Side-chain swaps in a minibinder against an Actinoplanes AbfB domain-containing protein

Target, an AbfB domain-containing protein from Actinoplanes: MSLSSANAAGRYVTAPGGYVLLTAVGPDDPVAARRQATFQVVAGLNDRTCFSFRSADGRYLRHASWRLRLNPSDGSALFRGDATFCPQAGQPAGSVLLESSNYPGWFLRHRGDELWVDQFDGSPGFRADGSFLVRPALAD

Starting binder: MEEEEKEEEELKELKEELEHMITFFIVLLEIVFEQADEDDDEEDIEDFFKMIKRLFKIFKGQYDELVKRIEESEKEKKQ

Predicted complex (target, then binder):
């Protein structure tokens, strides 16, 4: 599966390295670029009713120092908490906000093309930047 | 004129919102069916069911609101 921004059409959560970016990706891009935007949703490592996102090489999306990263698990409770995101209603309908399981009230959002976990401030702008759509995988 | 353009834009937004919900469920259901075809851990299938239930509660609420918006729009046209 892939994650796209609900307010930045055609831009996807991508992990070209250890940092995660919001990047324009399309079906005509090289397979390597499309793989960097491809994840498997699994039961949340810290809460089985929530989401964790695993790459093909077994790393997980997780926040560290409030920035979203792609890292291998170290098996710790901290990592499980950092890698678990709980869905809330996004805007528009059919999108979700992704709340940090270990920092309630803090949500994944984009700041331009960077991805951060920030405290929800109640504004429509925050909600728009924090709303994501689940889409089919961009690569097999 | 302006009213027709506004109505067309609203219908497009409603269509997109419904498509987002359907796509999200299709993606998750495809994962469940792939897990069911593999002799993988039964726990993984149970976990996906829990995740789908949580998502269903969210989208059911959003769907009910969309239906309410449509019904209110239809009442305004009759007035």
């Amino acid at each position: 599966m892939s994650l796209s921004s609900a307010n930045a059409a055609g831009r996807y959560v991508t992990a070209p390295g250890g940092y995660v970016l919001l990047t324009a990706v399309g079906p005509d891009d090289p397979v390597a670029a499309r793989r960097q935007a491809t994840f498997q949703v699994v039961a949340g490592l810290n809460d089985r009713t929530c989401f964790s996102f695993r790459s093909a090489d077994g790393r997980y999306l997780r926040h560290a120092s409030w920035r979203l990263r792609l890292n291998p698990s170290d098996g710790s409770a901290l990592f499980r908490g950092d890698a678990t995101f709980c869905p809330q209603a996004g805007q528009p309908a059919g999108s979700v906000l992704l709340e940090s399981s270990n920092y309630p009230g803090w949500f994944l959002r984009h700041r331009g093309d960077e991805l951060w976990v920030d405290q929800f401030d109640g504004s429509p702008g925050f909600r728009a930047d924090g709303s994501f759509l689940v889409r089919p995988a961009l690569a097999d | 004129m302006e009213e027709e353009e506004k109505e067309e834009e609203e219908l497009k937004e409603l269509k997109e919102e419904l498509e987002h919900m359907i796509t999200f469920f299709i993606v998750l259901l495809e994962i469940v069916f792939e897990q069911a075809d593999e002799d993988d851990d039964e726990e993984d299938i149970e976990d996906f069911f829990k995740m789908i239930k949580r998502l269903f509660k969210i989208f059911k609420g959003q769907y009910d609101e969309l239906v309410k918006r449509i019904e209110e729009s239809e009442k305004e046209k009759k007035q």

All structures and effects on binding here are computed predictions, not measurements.

Step 1. M21R/L28M changed the binder's first helix, where M21 lay against target A93 and G94 and L28 grazed target V41. The swaps were predicted to leave a far weaker binder. No reliable bound arrangement emerged. Arginine may have suited the small, uncharged loop residues poorly, but its effect could not be separated from that of L28M.

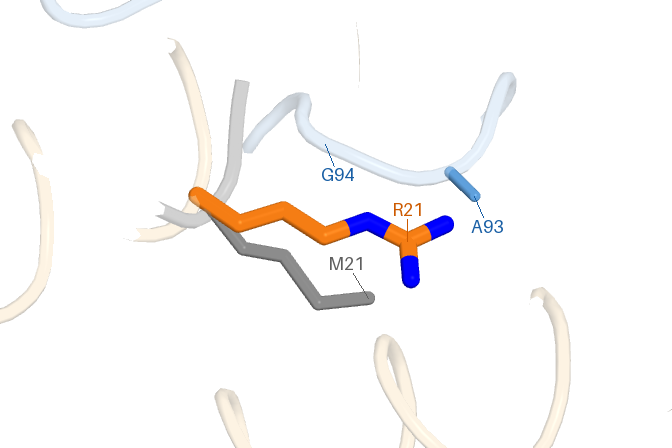
M21R beside target A93 and G94, with the old side chain gray, the new one orange and target residues blue. The close-ups each come from a single predicted structure, whose polar contacts are dashed; the text follows the consensus of the predictions, so the two can differ.

Step 2. E17R/R54G replaced E17, which touched target P92 and A93 and hydrogen-bonded to the A93 backbone, and second-helix R54, which hydrogen-bonded to target T49 and touched P87. The modelled binder gripped far worse and could not be placed with confidence. Glycine removed a hydrogen-bonding side chain and may have loosened the helix, while position 17 reversed its charge.

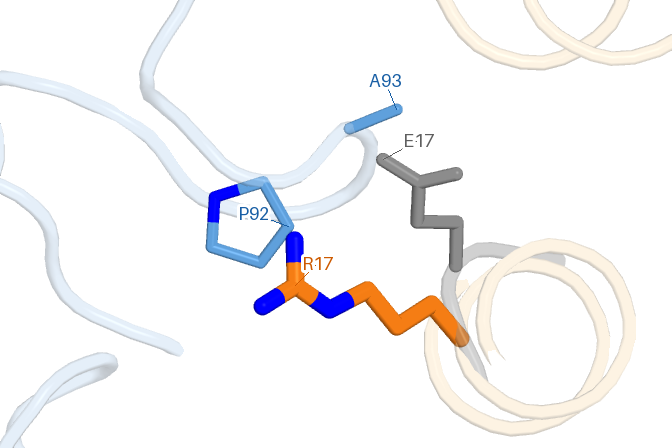
E17R, laid onto the earlier design's pose, near target P92 and A93.

Step 3. M51W/Q62E altered the second helix. Binder M51 nestled among target V42, A43, T49 and F51, while Q62 touched target A93 and hydrogen-bonded to the G90 and G94 backbone. The pair was predicted to be highly detrimental, and its placement was uncertain. Tryptophan may have been too bulky, and glutamate cannot donate hydrogen bonds as glutamine does.

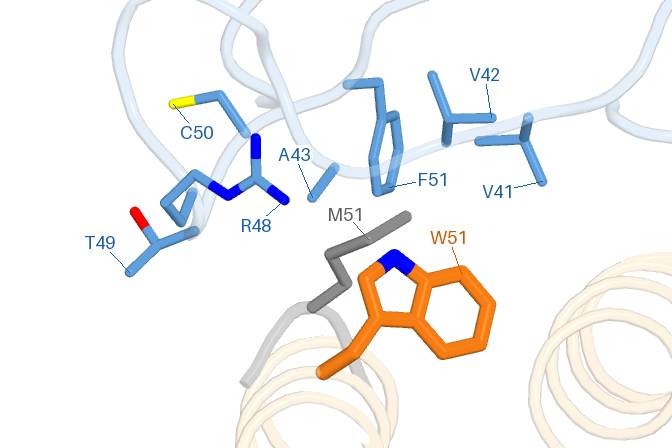
M51W, laid onto the earlier design's pose, with target V41–A43 and R48–F51.

Step 4. F48W/I58L exchanged binder F48, which brushed target V41 and V42, and I58, which rested on target P87, Q88 and A89. Modelling suggested that the binder lost affinity. W48 found no lasting contact, and L58 no longer reached P87. Isoleucine's branching may have fitted this strand better.

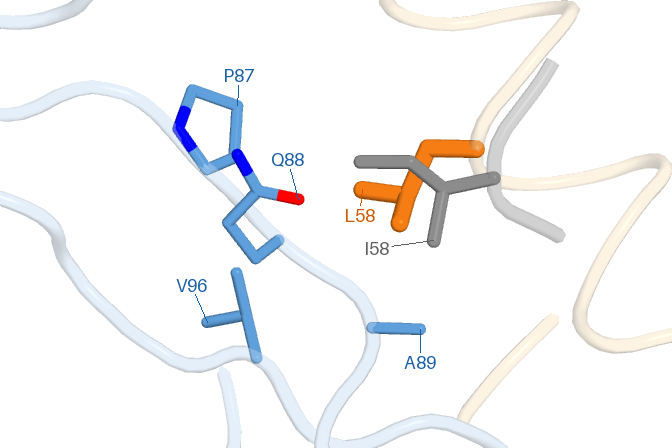
I58L with target P87–A89 and V96.

Step 5. E17Q/Q62M changed the two binder residues that hydrogen-bonded to the backbone of the target's G90–G94 loop. In the model, the pair appeared to disfavor binding strongly. Q17 still touched target P92 and A93 and M62 touched G94, but those hydrogen bonds vanished, and binder F59 left target G94 and V96. This design may have depended on polar anchoring to the loop.

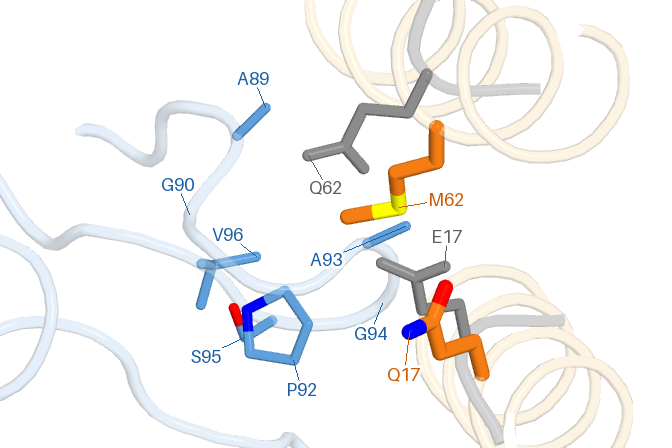
E17Q/Q62M along target A89, G90 and P92–V96.

Step 6. Q35M/L55Q replaced Q35 and L55, which only skimmed target Q40 and V96, respectively. Incorporating them was predicted to reduce affinity sharply, and no dependable complex formed. Such faint contacts did not explain the loss, though a polar residue at 55 may have disturbed hydrophobic packing.

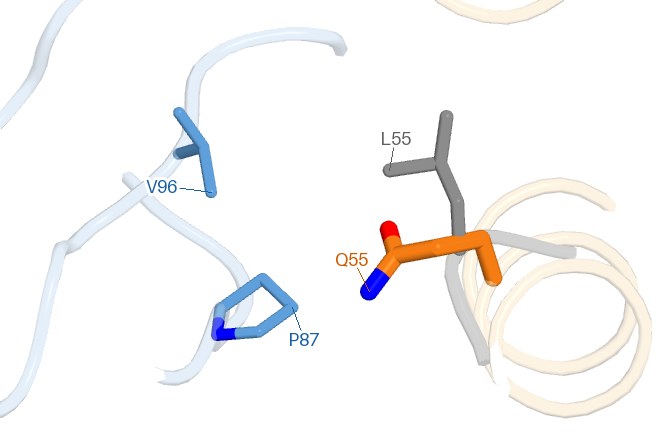
L55Q near target P87 and V96.

Step 7. M51V/Q62S shortened binder M51, on target V42, A43, T49 and F51, and Q62, on the target's G90–G94 loop. The result was a weaker predicted binder. V51 kept only T49 and F51, and S62 touched A93 without bonding to the backbone. Both probably lacked reach.

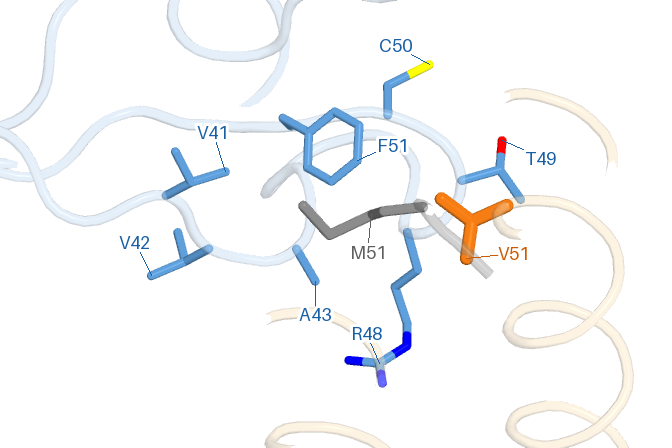
M51V with target V41–A43 and R48–F51.

Step 8. T23V/F24I changed T23, which sat on target P136, and F24, which spanned target F51, V96 and V134. This binder was computed to grip worse. V23 kept P136, but I24 held only V134, suggesting that isoleucine could not cover as much hydrophobic surface as a ring.

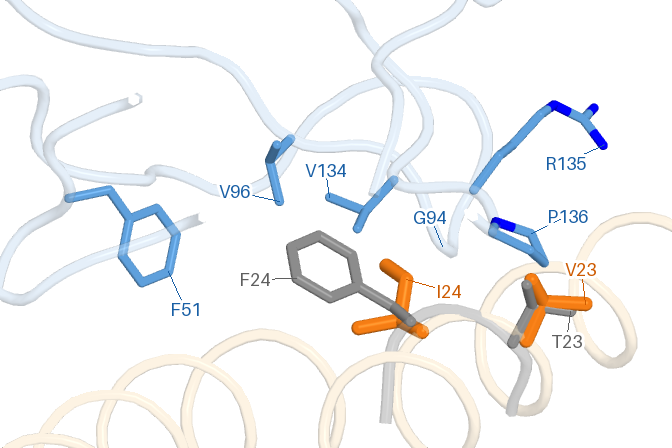
T23V/F24I with target F51, G94, V96 and V134–P136.

Step 9. F24Y/D47E modified that same ring and binder D47, which touched target A43 and formed a salt bridge with R48. Relative to the parent sequence, the pair was predicted to be neutral. Y24 covered target G94, V96 and V134. E47 touched R48, but the salt bridge passed to binder D44. Retaining a ring and a neighboring acid probably preserved the fit.

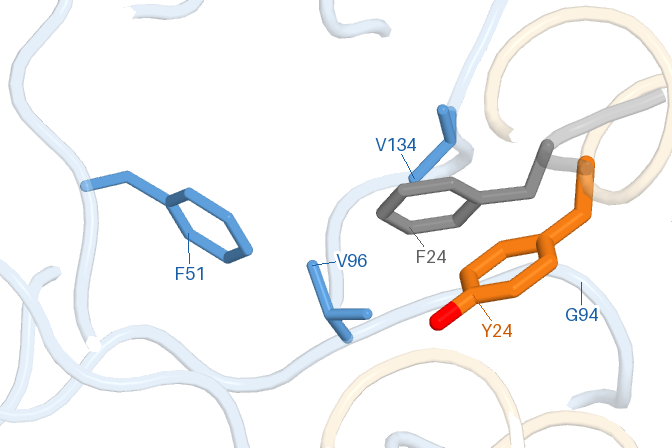
F24Y with target F51, G94, V96 and V134.

Step 10. L28F/I31V changed L28, which grazed target V41, and I31, which pressed against it. Modelling suggested that the binder gained affinity, and this became the parent sequence. F28 reached target V41, F51, F53 and V134, while V31 met V41, V42 and F51. The ring probably filled an underused hydrophobic patch, with the smaller valine perhaps making room. Binder D39 also gained a salt bridge to target R48, and E17 lost its backbone hydrogen bond.

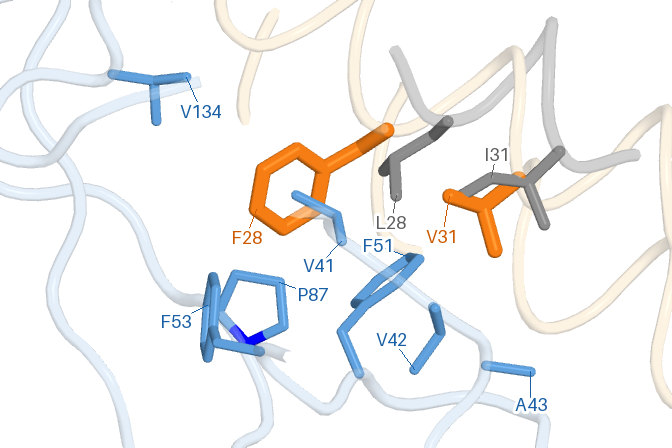
L28F/I31V, with the old binder laid onto the new pose, among target V41–A43, F51, F53, P87 and V134.

Step 11. V27I/Q62M replaced V27, on target M1 and V134, and Q62, which now touched target A93 and hydrogen-bonded to the G94 and S95 backbone. The pair appeared binding-neutral in the model and was not kept. I27 held the same partners, while M62 merely touched G94. The broader packing around binder F28 may have made the loop hydrogen bonds less necessary.

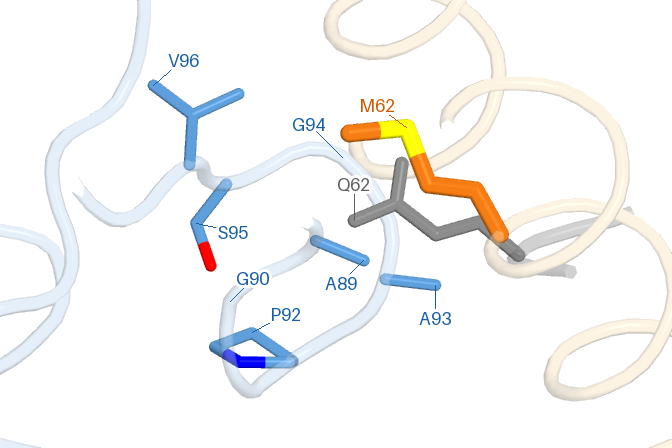
Q62M along target A89, G90 and P92–V96.

Step 12. L55F/L66V exchanged L55, now against target F51, and L66, against target A93. Incorporating them was expected to reduce affinity. F55 had no stable target contact, V66 hardly reached A93, and binder F28 lost target V41. The added ring may have crowded its neighbors while valine fell short.

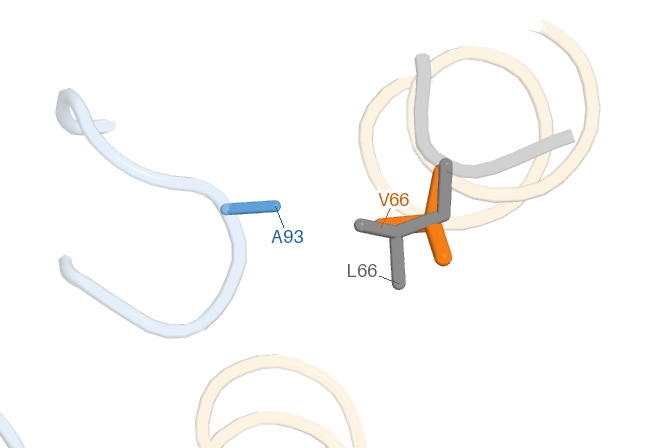
L66V beside target A93.

Step 13. D39A/Q62M replaced binder loop residue D39, the salt-bridge partner of target R48, and Q62, bonded to the target's G94 and S95 backbone. This left an about equally good predicted binder, and the parent sequence stayed. A39 made no lasting contact and M62 again touched only G94, so these polar links seemed dispensable here.

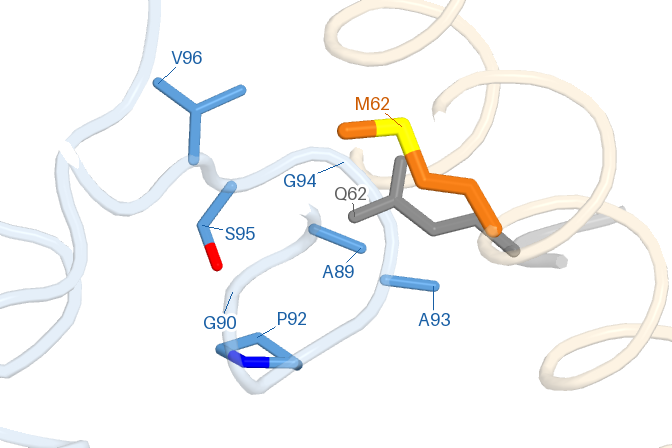
Q62M with target A89, G90 and P92–V96.

Step 14. M51L/E65Y changed binder M51, now on target R48, T49 and F51, and E65, which had no regular target partner. The modelled binder gripped worse. Y65 picked up target A93, but L51 lost R48. Branched leucine may have lacked methionine's reach.

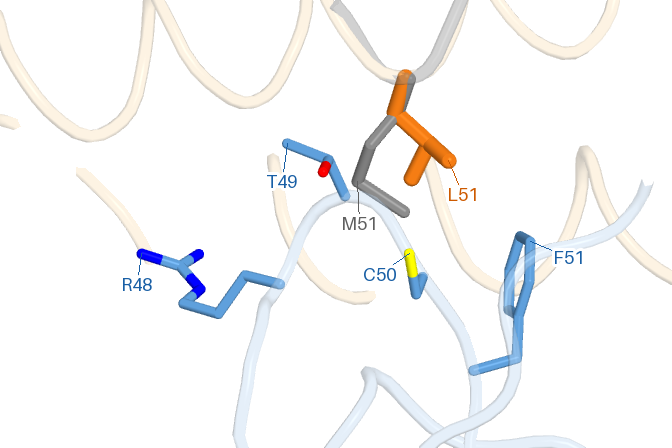
M51L against target R48–F51.

Step 15. D47A/M51Y replaced D47, by then resting on target T49, and binder M51, on target R48, T49 and F51. The pair was predicted to be highly detrimental. A47 only brushed R48 and T49, and Y51 lost R48. Binder F28 also lost target F53, and V31 lost target F51, so the bulky tyrosine may have disrupted the hydrophobic center.

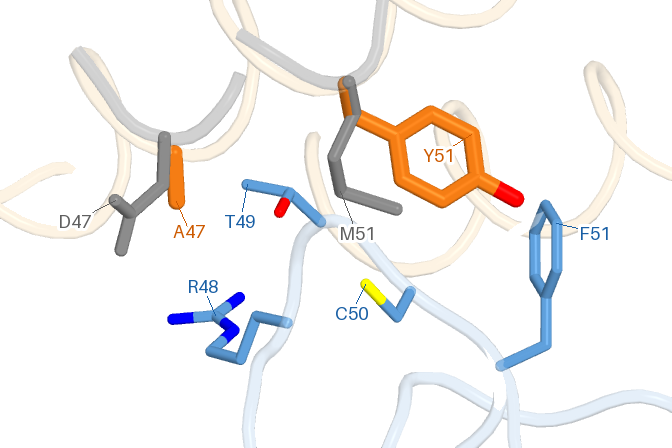
D47A/M51Y against target R48–F51.

Step 16. F28V/L55I changed F28, which covered target V41, F51, F53 and V134, and L55, on target F51. Modelling suggested that the binder lost affinity. I55 kept its contact, whereas V28 retained only F51, pointing to the missing ring as the likelier cause.

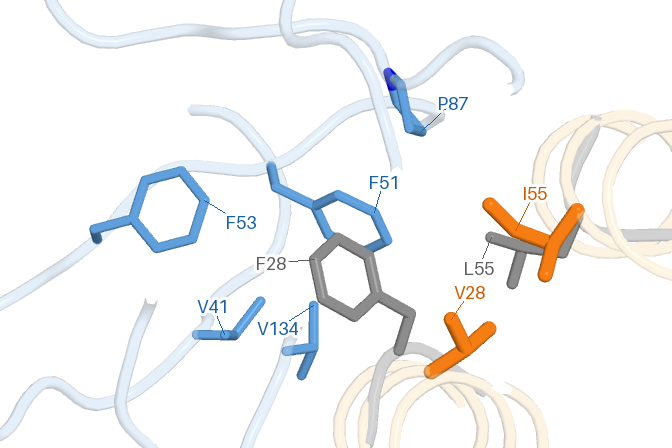
F28V/L55I with target V41, F51, F53, P87 and V134.

Step 17. E17Q/V27I replaced E17, which now simply lay against target A93, and V27, on target M1 and V134. Together they appeared to favor binding in the model, and the variant became the parent sequence. Both kept their partners, so the contacts did not explain the gain. Isoleucine may have packed more snugly, and unlike in step 5, E17 had no hydrogen bond to lose.

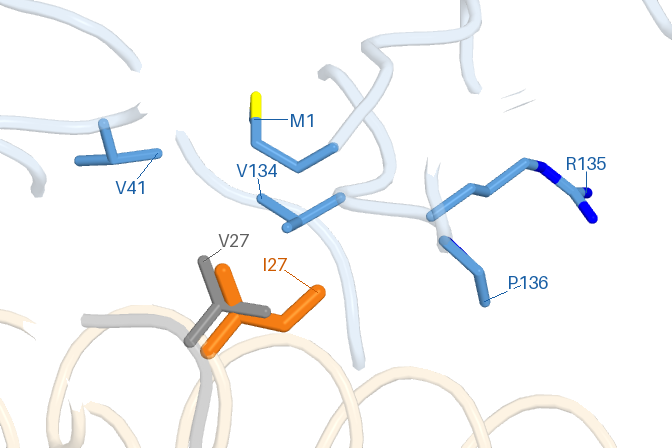
V27I with target M1, V41 and V134–P136.

Step 18. M51L/I58V trimmed the reach of binder M51, on target R48, T49 and F51, and I58, on target P87, Q88 and A89. Incorporating them was predicted to reduce affinity. L51 again lost R48, and V58 lost A89, so both were probably too short for their sites.

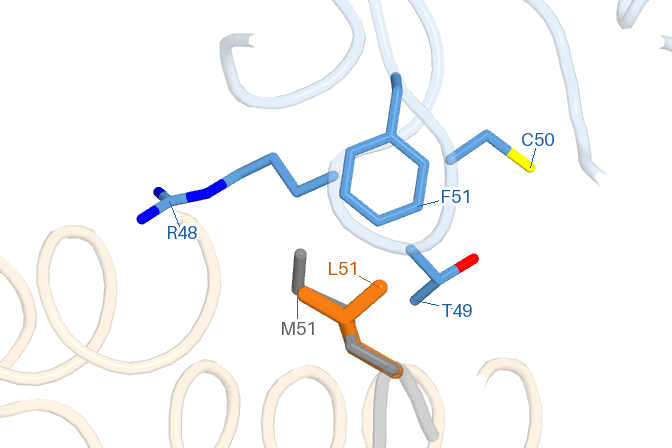
M51L with target R48–F51.

The best design came from step 17 and carried E17Q/V27I/L28F/I31V. It was predicted to bind far better than the start, with a confidently modelled interface.

Final binder: MEEEEKEEEELKELKEQLEHMITFFIIFLEVVFEQADEDDDEEDIEDFFKMIKRLFKIFKGQYDELVKRIEESEKEKKQ

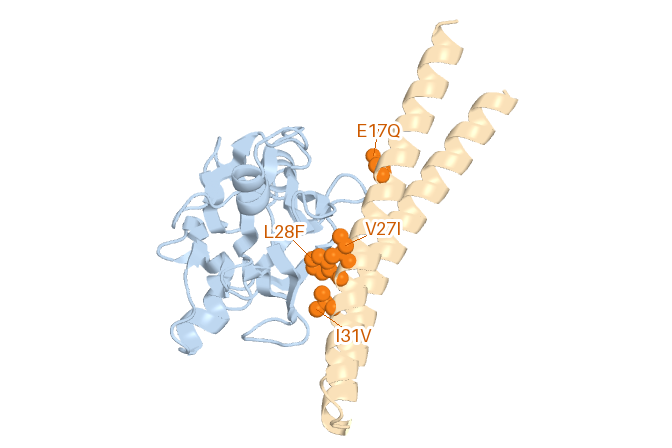
The whole final complex, with the target pale blue, the binder pale orange and the side chains that differ from the start as orange spheres.

The predictions favored broad hydrophobic coverage of the target's V41, F51, F53, V96 and V134. On the binder's first helix, that meant phenylalanine at 28, an aromatic ring at 24, valine at 31 and isoleucine at 27. On the second helix, they favored flexible methionine at 51, leucine at 55, and isoleucine at 58 along target P87–A89.

Around this center, the best design had R54 hydrogen-bonded to target T49, Q62 bonded to the G94 and S95 backbone, Q17, M21 and L66 against A93, and D39 and D44 paired with R48. Losing D39 and Q62 was tolerated once L28F/I31V was in place.

The predictions argued against shrinking binder positions 24, 28 or 58, putting bulky rings or branched side chains at 51, and placing new charges beside the target's G90–G94 loop. Every swap was tested in a pair, so these preferences for individual positions remain inferences.